# Designing a small helical binder for a RAD23-like protein

Our target was a UV excision repair protein RAD23-like from the sturgeon Acipenser, possibly just one domain of it.

Target sequence: MTSTDTSVVIQVTIRTFDGKSRPMDIDTTDTVFNVTTIMSKQIERKPEDLMMVFDGCILEDEKRIQDCGIRRGSQVNLIQRYKNHKPSSLKRQNSYLMR

The site was a face of β-strands with its neighbouring loops. Against it sat a 63-residue binder with two helices.

Starting design: SIEEIKELEEEYIEARRNWLYILMVLLSGENGSPKSRRRLKKNVKEGKEDYEYYKNKYLEAIQ

The predicted pose of the binder on its target:
Amino acid sequence: MTSTDTSVVIQVTIRTFDGKSRPMDIDTTDTVFNVTTIMSKQIERKPEDLMMVFDGCILEDEKRIQDCGIRRGSQVNLIQRYKNHKPSSLKRQNSYLMR
Amino acid sequence: SIEEIKELEEEYIEARRNWLYILMVLLSGENGSPKSRRRLKKNVKEGKEDYEYYKNKYLEAIQ
Repeated sequence: MTSTDTSVVIQVTIRTFDGKSRPMDIDTTDTVFNVTTIMSKQIERKPEDLMMVFDGCILEDEKRIQDCGIRRGSQVNLIQRYKNHKPSSLKRQNSYLMR
Repeated sequence: SIEEIKELEEEYIEARRNWLYILMVLLSGENGSPKSRRRLKKNVKEGKEDYEYYKNKYLEAIQ
């Protein structure tokens, strides 16, 4: 028997660095990483290049949505995560490495 | 090449937008924890450095 964690789908607003806000239905038992991955496809970025911020707090990838205090109607920001890599080149590298 | 210059220009404009957006997120989230605010400030600084990197690459390529 699985735990009593209840899967609930909630709608949140995801704001992205292009200034757009998108409604998104999220399963509260999903991790921050899973949600980030879904969003990364919509904005054509790698999930490892992104971070979610809610209520001024950076969300850890392994936390579940329900553990972040995110609720129906919450607004979440998706921002660029910086590192030593070549950000745009690495994104395009996925497409061109087949050659 | 012309294609490389266009790509660099897009990267530098995007890097500028990303940096300024993180700054906006930091300023609008004044109720965040001190730890998250420090990490966000660091990410803003790194975003500015990333913007300057791509700006310089673009300027170098068009000279």

The binder's first helix lay across target residues Phe17, Asn77 and Ile79, and its second across Ile58 and Tyr82. All structures and shifts in binding here were computed, and none was measured. Each variant was built on the best design so far, the incumbent, and compared with it.

Variant 1. We began with Asn43Gln, in the second helix. The asparagine touched the target's Met51 and Tyr82 and hydrogen-bonded to the backbone of Gln80. The prediction was an improvement, and this became the incumbent. Glutamine kept against Tyr82 and bonded to that residue's backbone instead. Its extra methylene probably brought the amide within reach of a better-placed partner.

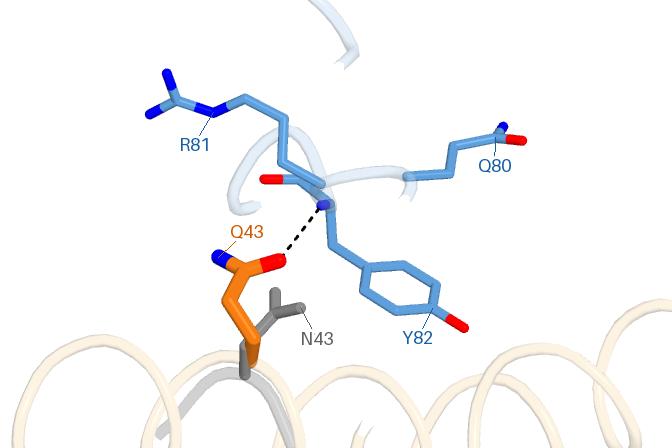
Asn43Gln beside target Gln80, Arg81 and Tyr82, with the old binder laid onto the new pose, the old side chain gray, the new one orange and target residues blue. These views use one predicted model apiece and draw its polar contacts as dashes; the text goes by what most predictions agree on, which may be fewer bonds.

Variant 2. Tyr54Leu replaced a second-helix residue with no steady target contact. The model showed no gain and no loss, so the incumbent stayed. Leucine reached the target's Ser89, but a small polar residue presumably offered it little surface to bury.

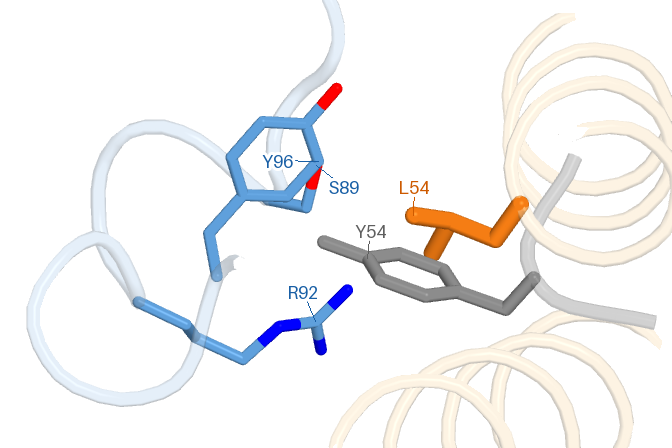
Tyr54Leu with target Ser89, Arg92 and Tyr96.

Variant 3. Gly47Lys put a long, charged side chain where the second helix just grazed the target's Tyr82. This binder was predicted to grip far less firmly, and could not be placed on the target with confidence. There may simply have been no room for lysine so close to the ring.

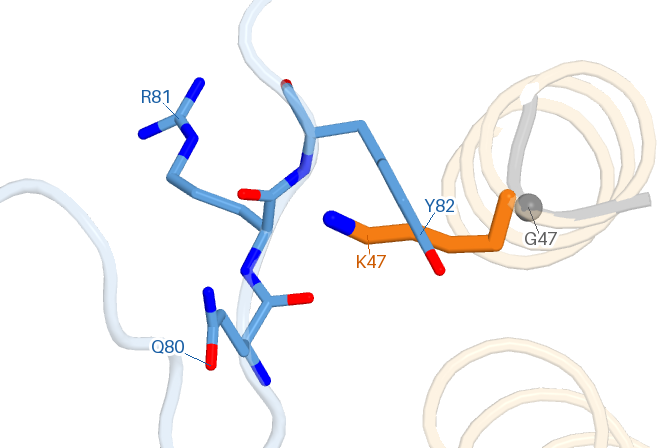
Gly47Lys laid onto the earlier design's pose, near target Gln80, Arg81 and Tyr82.

Variant 4. Gly32Trp altered the loop between the helices, where glycine brushed the target's Asp55, Gly56 and Cys57. For predicted binding, it was detrimental. Tryptophan settled against target Val53, Gly56 and Cys57, and new contacts appeared elsewhere, but the binder's Val25 lost Val53 and Asn77, and its Tyr21 lost a hydrogen bond to the backbone of Arg15. The bulky ring seemed to win its place at the first helix's expense.

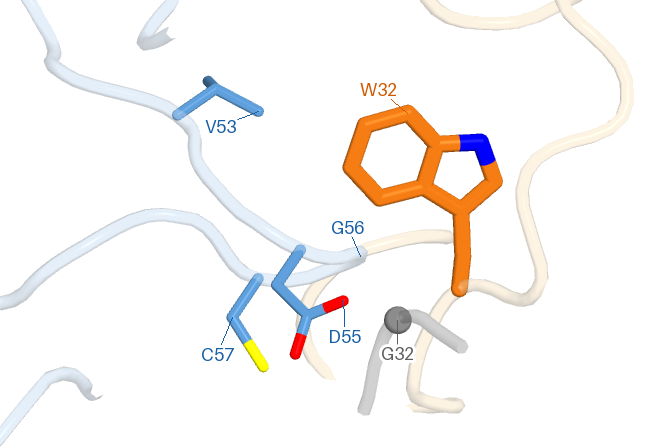
Gly32Trp with target Val53, Asp55, Gly56 and Cys57.

Variant 5. Gly29Leu changed another loop glycine, this one in faint contact with the target's Gly56. It seemed to diminish modelled affinity. Leucine rested on Gly56, which did not explain the decline; perhaps the loop needed backbone angles that come easily only to glycine.

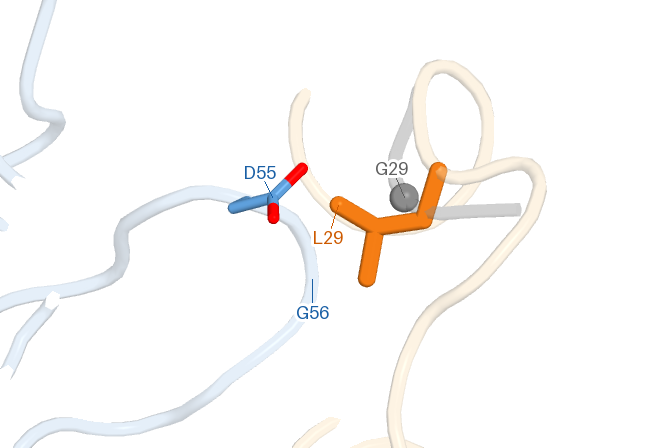
Gly29Leu with target Asp55 and Gly56.

Variant 6. Val25Ala shortened a first-helix side chain nestled among the target's Val53, Asn77 and Ile79. The computed result was a setback. Alanine no longer reached Ile79, and the pose shifted, adding backbone hydrogen bonds but breaking the salt bridge from binder Glu14 to target Arg45. Removing two methyl groups probably left this largely hydrophobic patch underfilled.

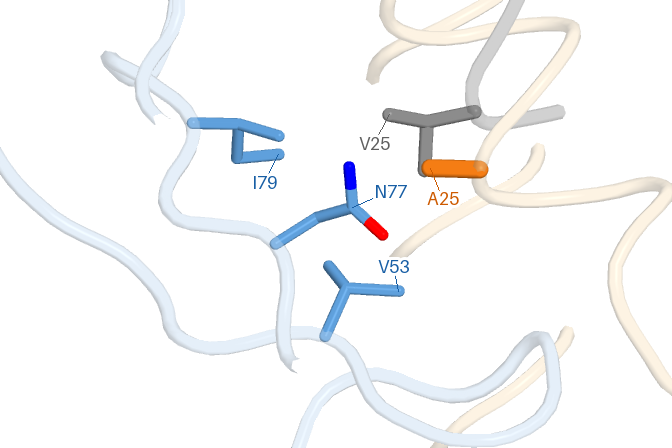
Val25Ala with target Val53, Asn77 and Ile79.

Variant 7. Tyr21Phe removed a hydroxyl from the first helix. The tyrosine lay against the target's Arg15, Thr16, Phe17 and Ile79, hydrogen-bonding to Asn77 and the Arg15 backbone. This one was a keeper, predicted to bind better, and it became the incumbent. Phenylalanine made neither bond, yet touched all five residues. Elsewhere, binder Glu11 met target Arg92, and binder Lys42 bonded to target Asn84. A buried hydroxyl must repay the cost of leaving water, and this one may not have done so.

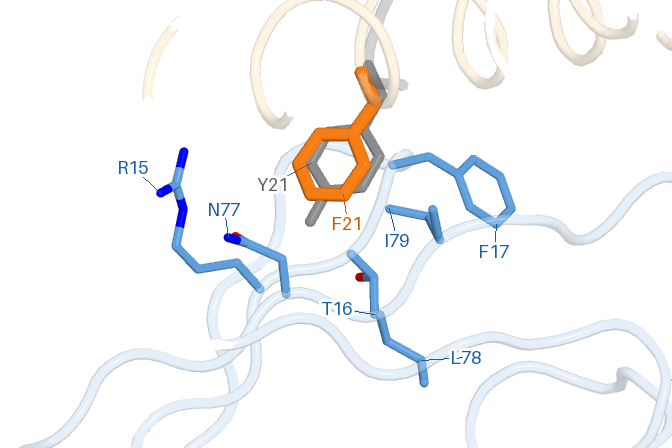
Tyr21Phe with target Arg15, Thr16, Phe17, Asn77 and Ile79.

Variant 8. Glu11Thr changed the first-helix glutamate now leaning on the target's Arg92. The resulting binder was expected to hold about as firmly, and was not adopted. Threonine touched target Leu90 instead, while binder Val25 slipped off Ile79. The Arg92 contact appeared dispensable, and losing Ile79 alone was evidently not always costly.

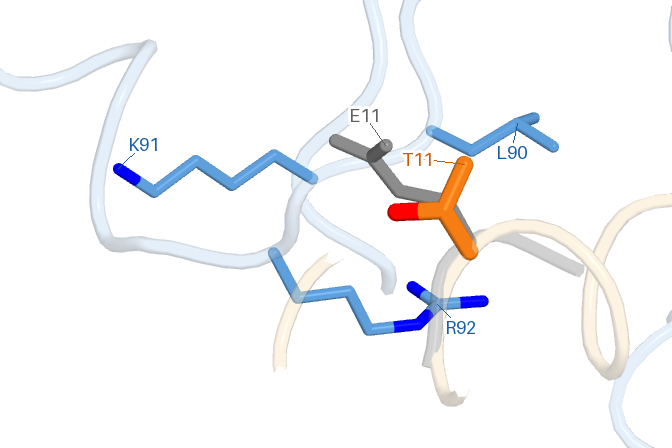
Glu11Thr with target Leu90, Lys91 and Arg92.

Variant 9. Next came Asn18Ile + Lys42Phe + Tyr54Trp. In the incumbent, Asn18 touched the target's Phe17 and Gln80, Lys42 hydrogen-bonded to Asn84, and Tyr54 now lay against Pro87. The combination was beneficial for predicted binding, and all three were carried forward. Ile18 kept both neighbours and added target Tyr82, Phe42 rested on Asn84, and Trp54 met Arg92. Isoleucine plausibly suited a spot flanked by aromatic rings, but this variant could not apportion the credit.

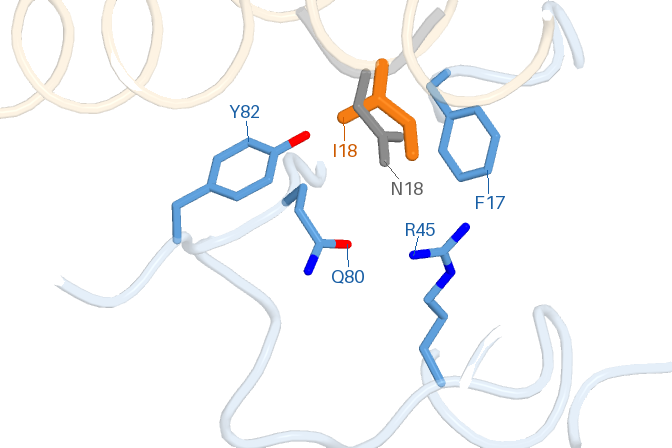
Asn18Ile with target Phe17, Arg45, Gln80 and Tyr82.

Variant 10. Asp50Glu lengthened a second-helix acid lying against the target's Tyr82. Computed affinity seemed intact, and the incumbent remained. The pose shifted, but glutamate met the same ring, suggesting that either length would serve.

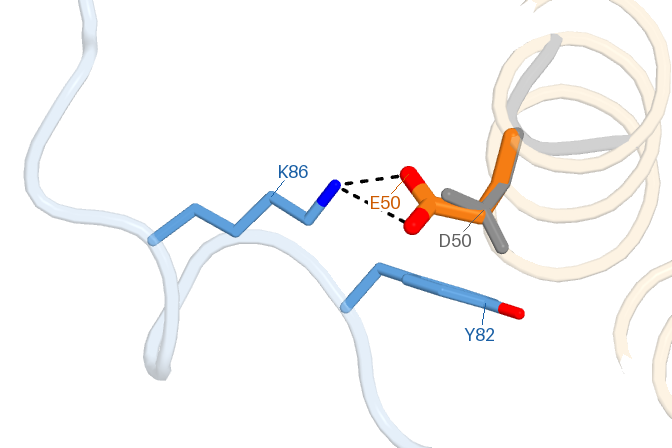
Asp50Glu near target Tyr82 and Lys86, with the old binder laid onto the new pose.

Variant 11. Lys57Glu reversed a charge late in the second helix, where lysine had no lasting target partner. The prediction was neutral, and we kept the incumbent. Glutamate found no partner either, so the charge here probably faced mostly water.

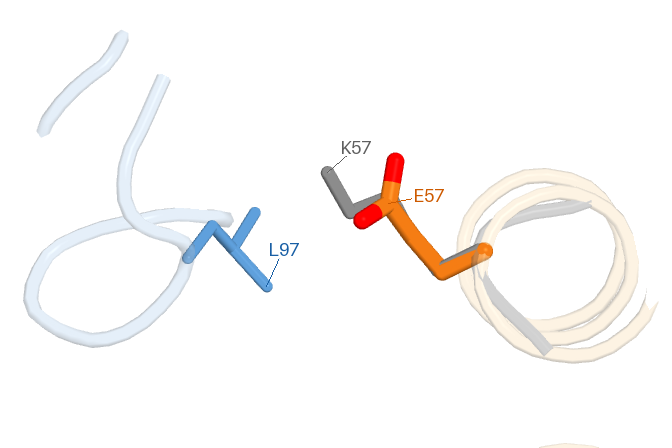
Lys57Glu and target Leu97, with the old binder laid onto the new pose.

Variant 12. Glu11Leu returned to a glutamate that by now only skimmed the target's Lys91 and Arg92. Predicted binding neither rose nor fell appreciably, and the incumbent stood. Leucine brushed target Arg92 and Tyr96; binder Asp50 gained a salt bridge to Arg92, while binder Ile22 lost Tyr82. With acidic, polar and hydrophobic residues all tolerated, position 11 looked peripheral.

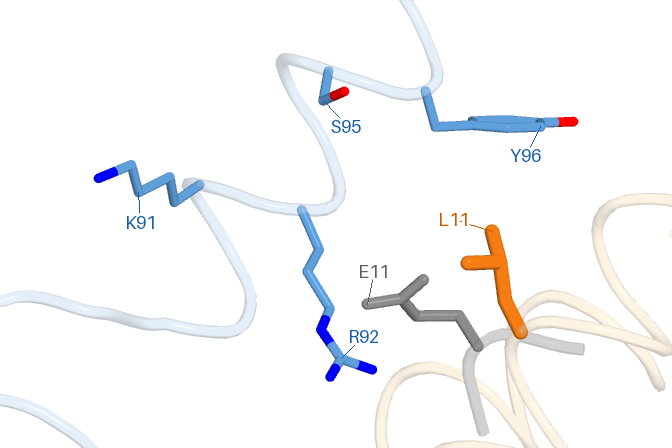
Glu11Leu with target Lys91, Arg92, Ser95 and Tyr96.

Variant 13. Trp54Tyr restored the original residue in place of the tryptophan lying on the target's Arg92. The modelled grip was about as firm, so tryptophan stayed. Tyrosine made only a glancing contact with target Ser88. The gain in variant 9 therefore probably came from Ile18, Phe42 or both.

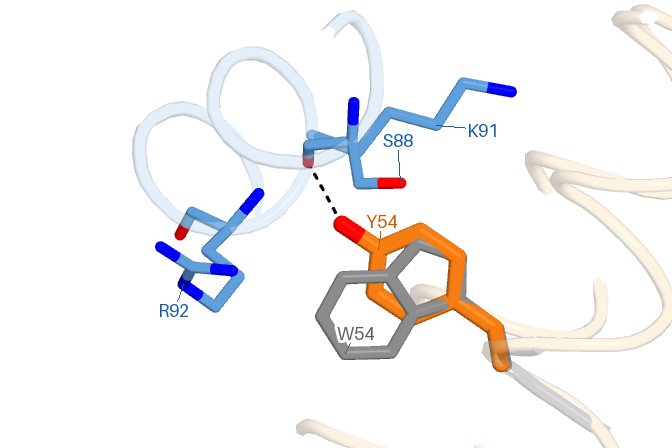
Trp54Tyr with target Ser88, Lys91 and Arg92.

Variant 14. This was Leu8Asp + Gln43Val + Tyr53Phe. Leu8 grazed the target's Arg92, and Tyr53 lay on Pro87. Gln43 touched target Met51, Arg81 and Tyr82, bonding to the last one's backbone. For computed binding the set was neutral, and none of it was kept. In a shifted pose, Asp8 hydrogen-bonded to target Tyr96 and formed a salt bridge with Arg99, Val43 retained only Arg81, and Phe53 moved to His85. Gains along the target's tail may have offset losses around Tyr82, though the effects could not be separated.

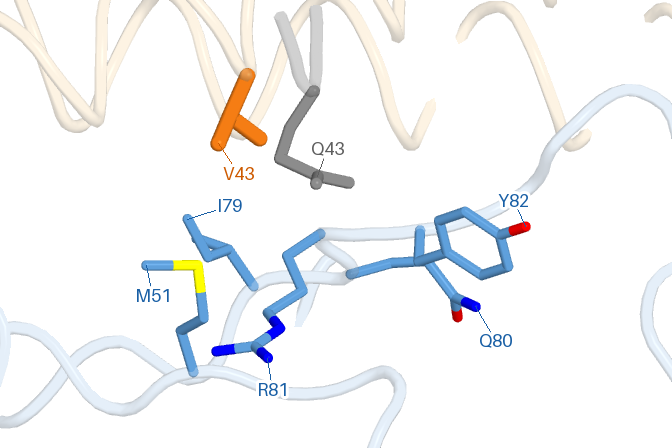
Gln43Val with target Met51, Ile79, Gln80, Arg81 and Tyr82.

Variant 15. Val25Ala came up again on the newer incumbent, whose valine still sat among the target's Val53, Asn77 and Ile79. It seemed to diminish predicted affinity greatly. Alanine again fell short of Ile79, and new contacts with target Arg92 and Gly56 did not compensate. Two declines in different backgrounds argued that valine's bulk mattered.

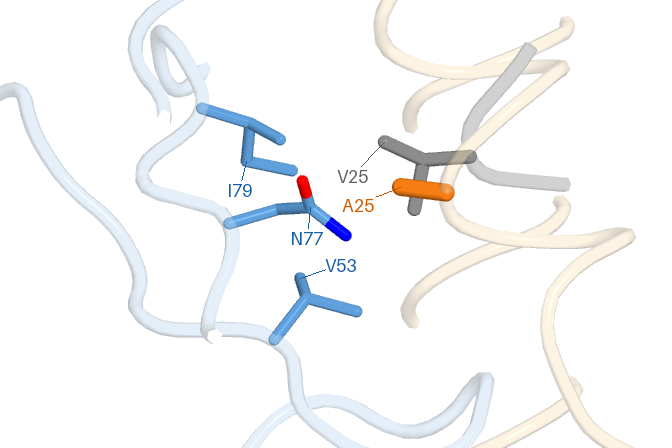
Val25Ala in the later design, with target Val53, Asn77 and Ile79.

Variant 16. Glu4Asp + Glu7Ala + Ile22Trp all fell in the first helix. Glu4 had no regular target contact, Glu7 brushed the target's Arg92, and Ile22 pressed against Ile79 and Tyr82. The prediction was a large setback, with no reliable pose. Crowding by tryptophan in the middle of the interface was the likeliest cause, but that change was never tried alone.

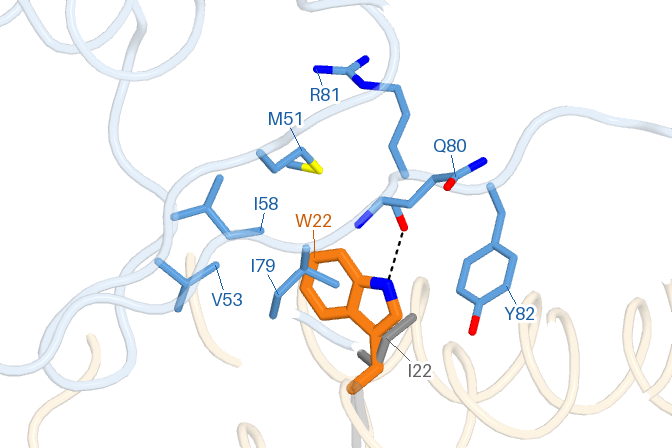
Ile22Trp with target Val53, Ile58, Ile79 and Tyr82.

Variant 17. Arg39Glu reversed the charge of a second-helix residue that lay on the target's Ile58 and formed a salt bridge with Glu60. The model gave no gain and no loss, leaving the incumbent in place. Glutamate kept the Ile58 contact without the bridge. The ion pair may have been worth little, as is common where water can reach both partners.

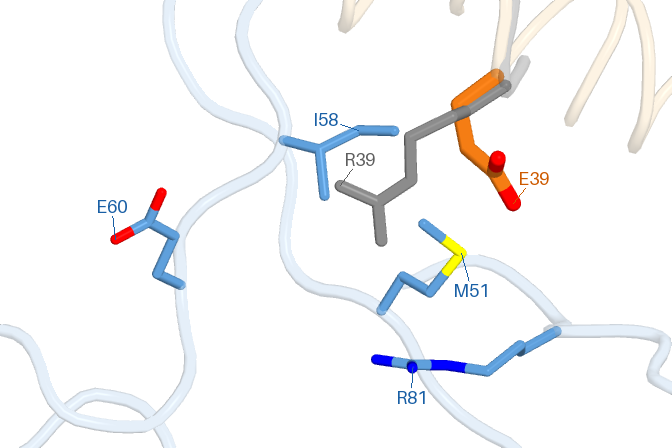
Arg39Glu with target Met51, Ile58, Glu60 and Arg81.

The best design overall was variant 9, carrying Asn18Ile + Tyr21Phe + Lys42Phe + Asn43Gln + Tyr54Trp. It had a confidently modelled interface and was predicted to bind far better than the start.

Final design: SIEEIKELEEEYIEARRIWLFILMVLLSGENGSPKSRRRLKFQVKEGKEDYEYWKNKYLEAIQ

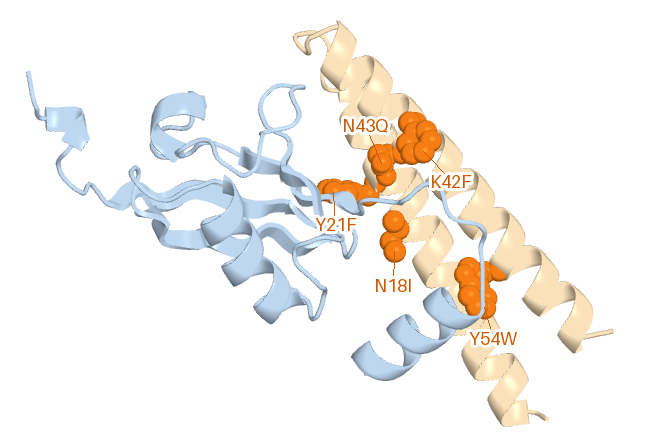
The whole final complex, with the target pale blue, the binder pale orange and side chains that differ from the start as orange spheres.

So what did this target want? The predictions favored a closely fitted hydrophobic stripe on the binder's first helix: phenylalanine at 21 between target Phe17 and Ile79, and valine at 25 over Val53 and Ile79. Isoleucines at 18 and 22 extended it to target Tyr82, though neither was tested alone. On the second helix they favored glutamine over asparagine at 43, reaching the Tyr82 backbone, with Phe42 a possible contributor. Binder Ser36 and Leu40 sat against target Ile58 but were never varied.

The predictions argued against shrinking binder Val25, putting large side chains in place of glycines 29, 32 and 47, and probably tryptophan at 22. Binder positions 11, 39, 50, 54 and 57 tolerated the substitutions tried, so a good fit at the centre appeared to count for more than charges or added contacts at the rim.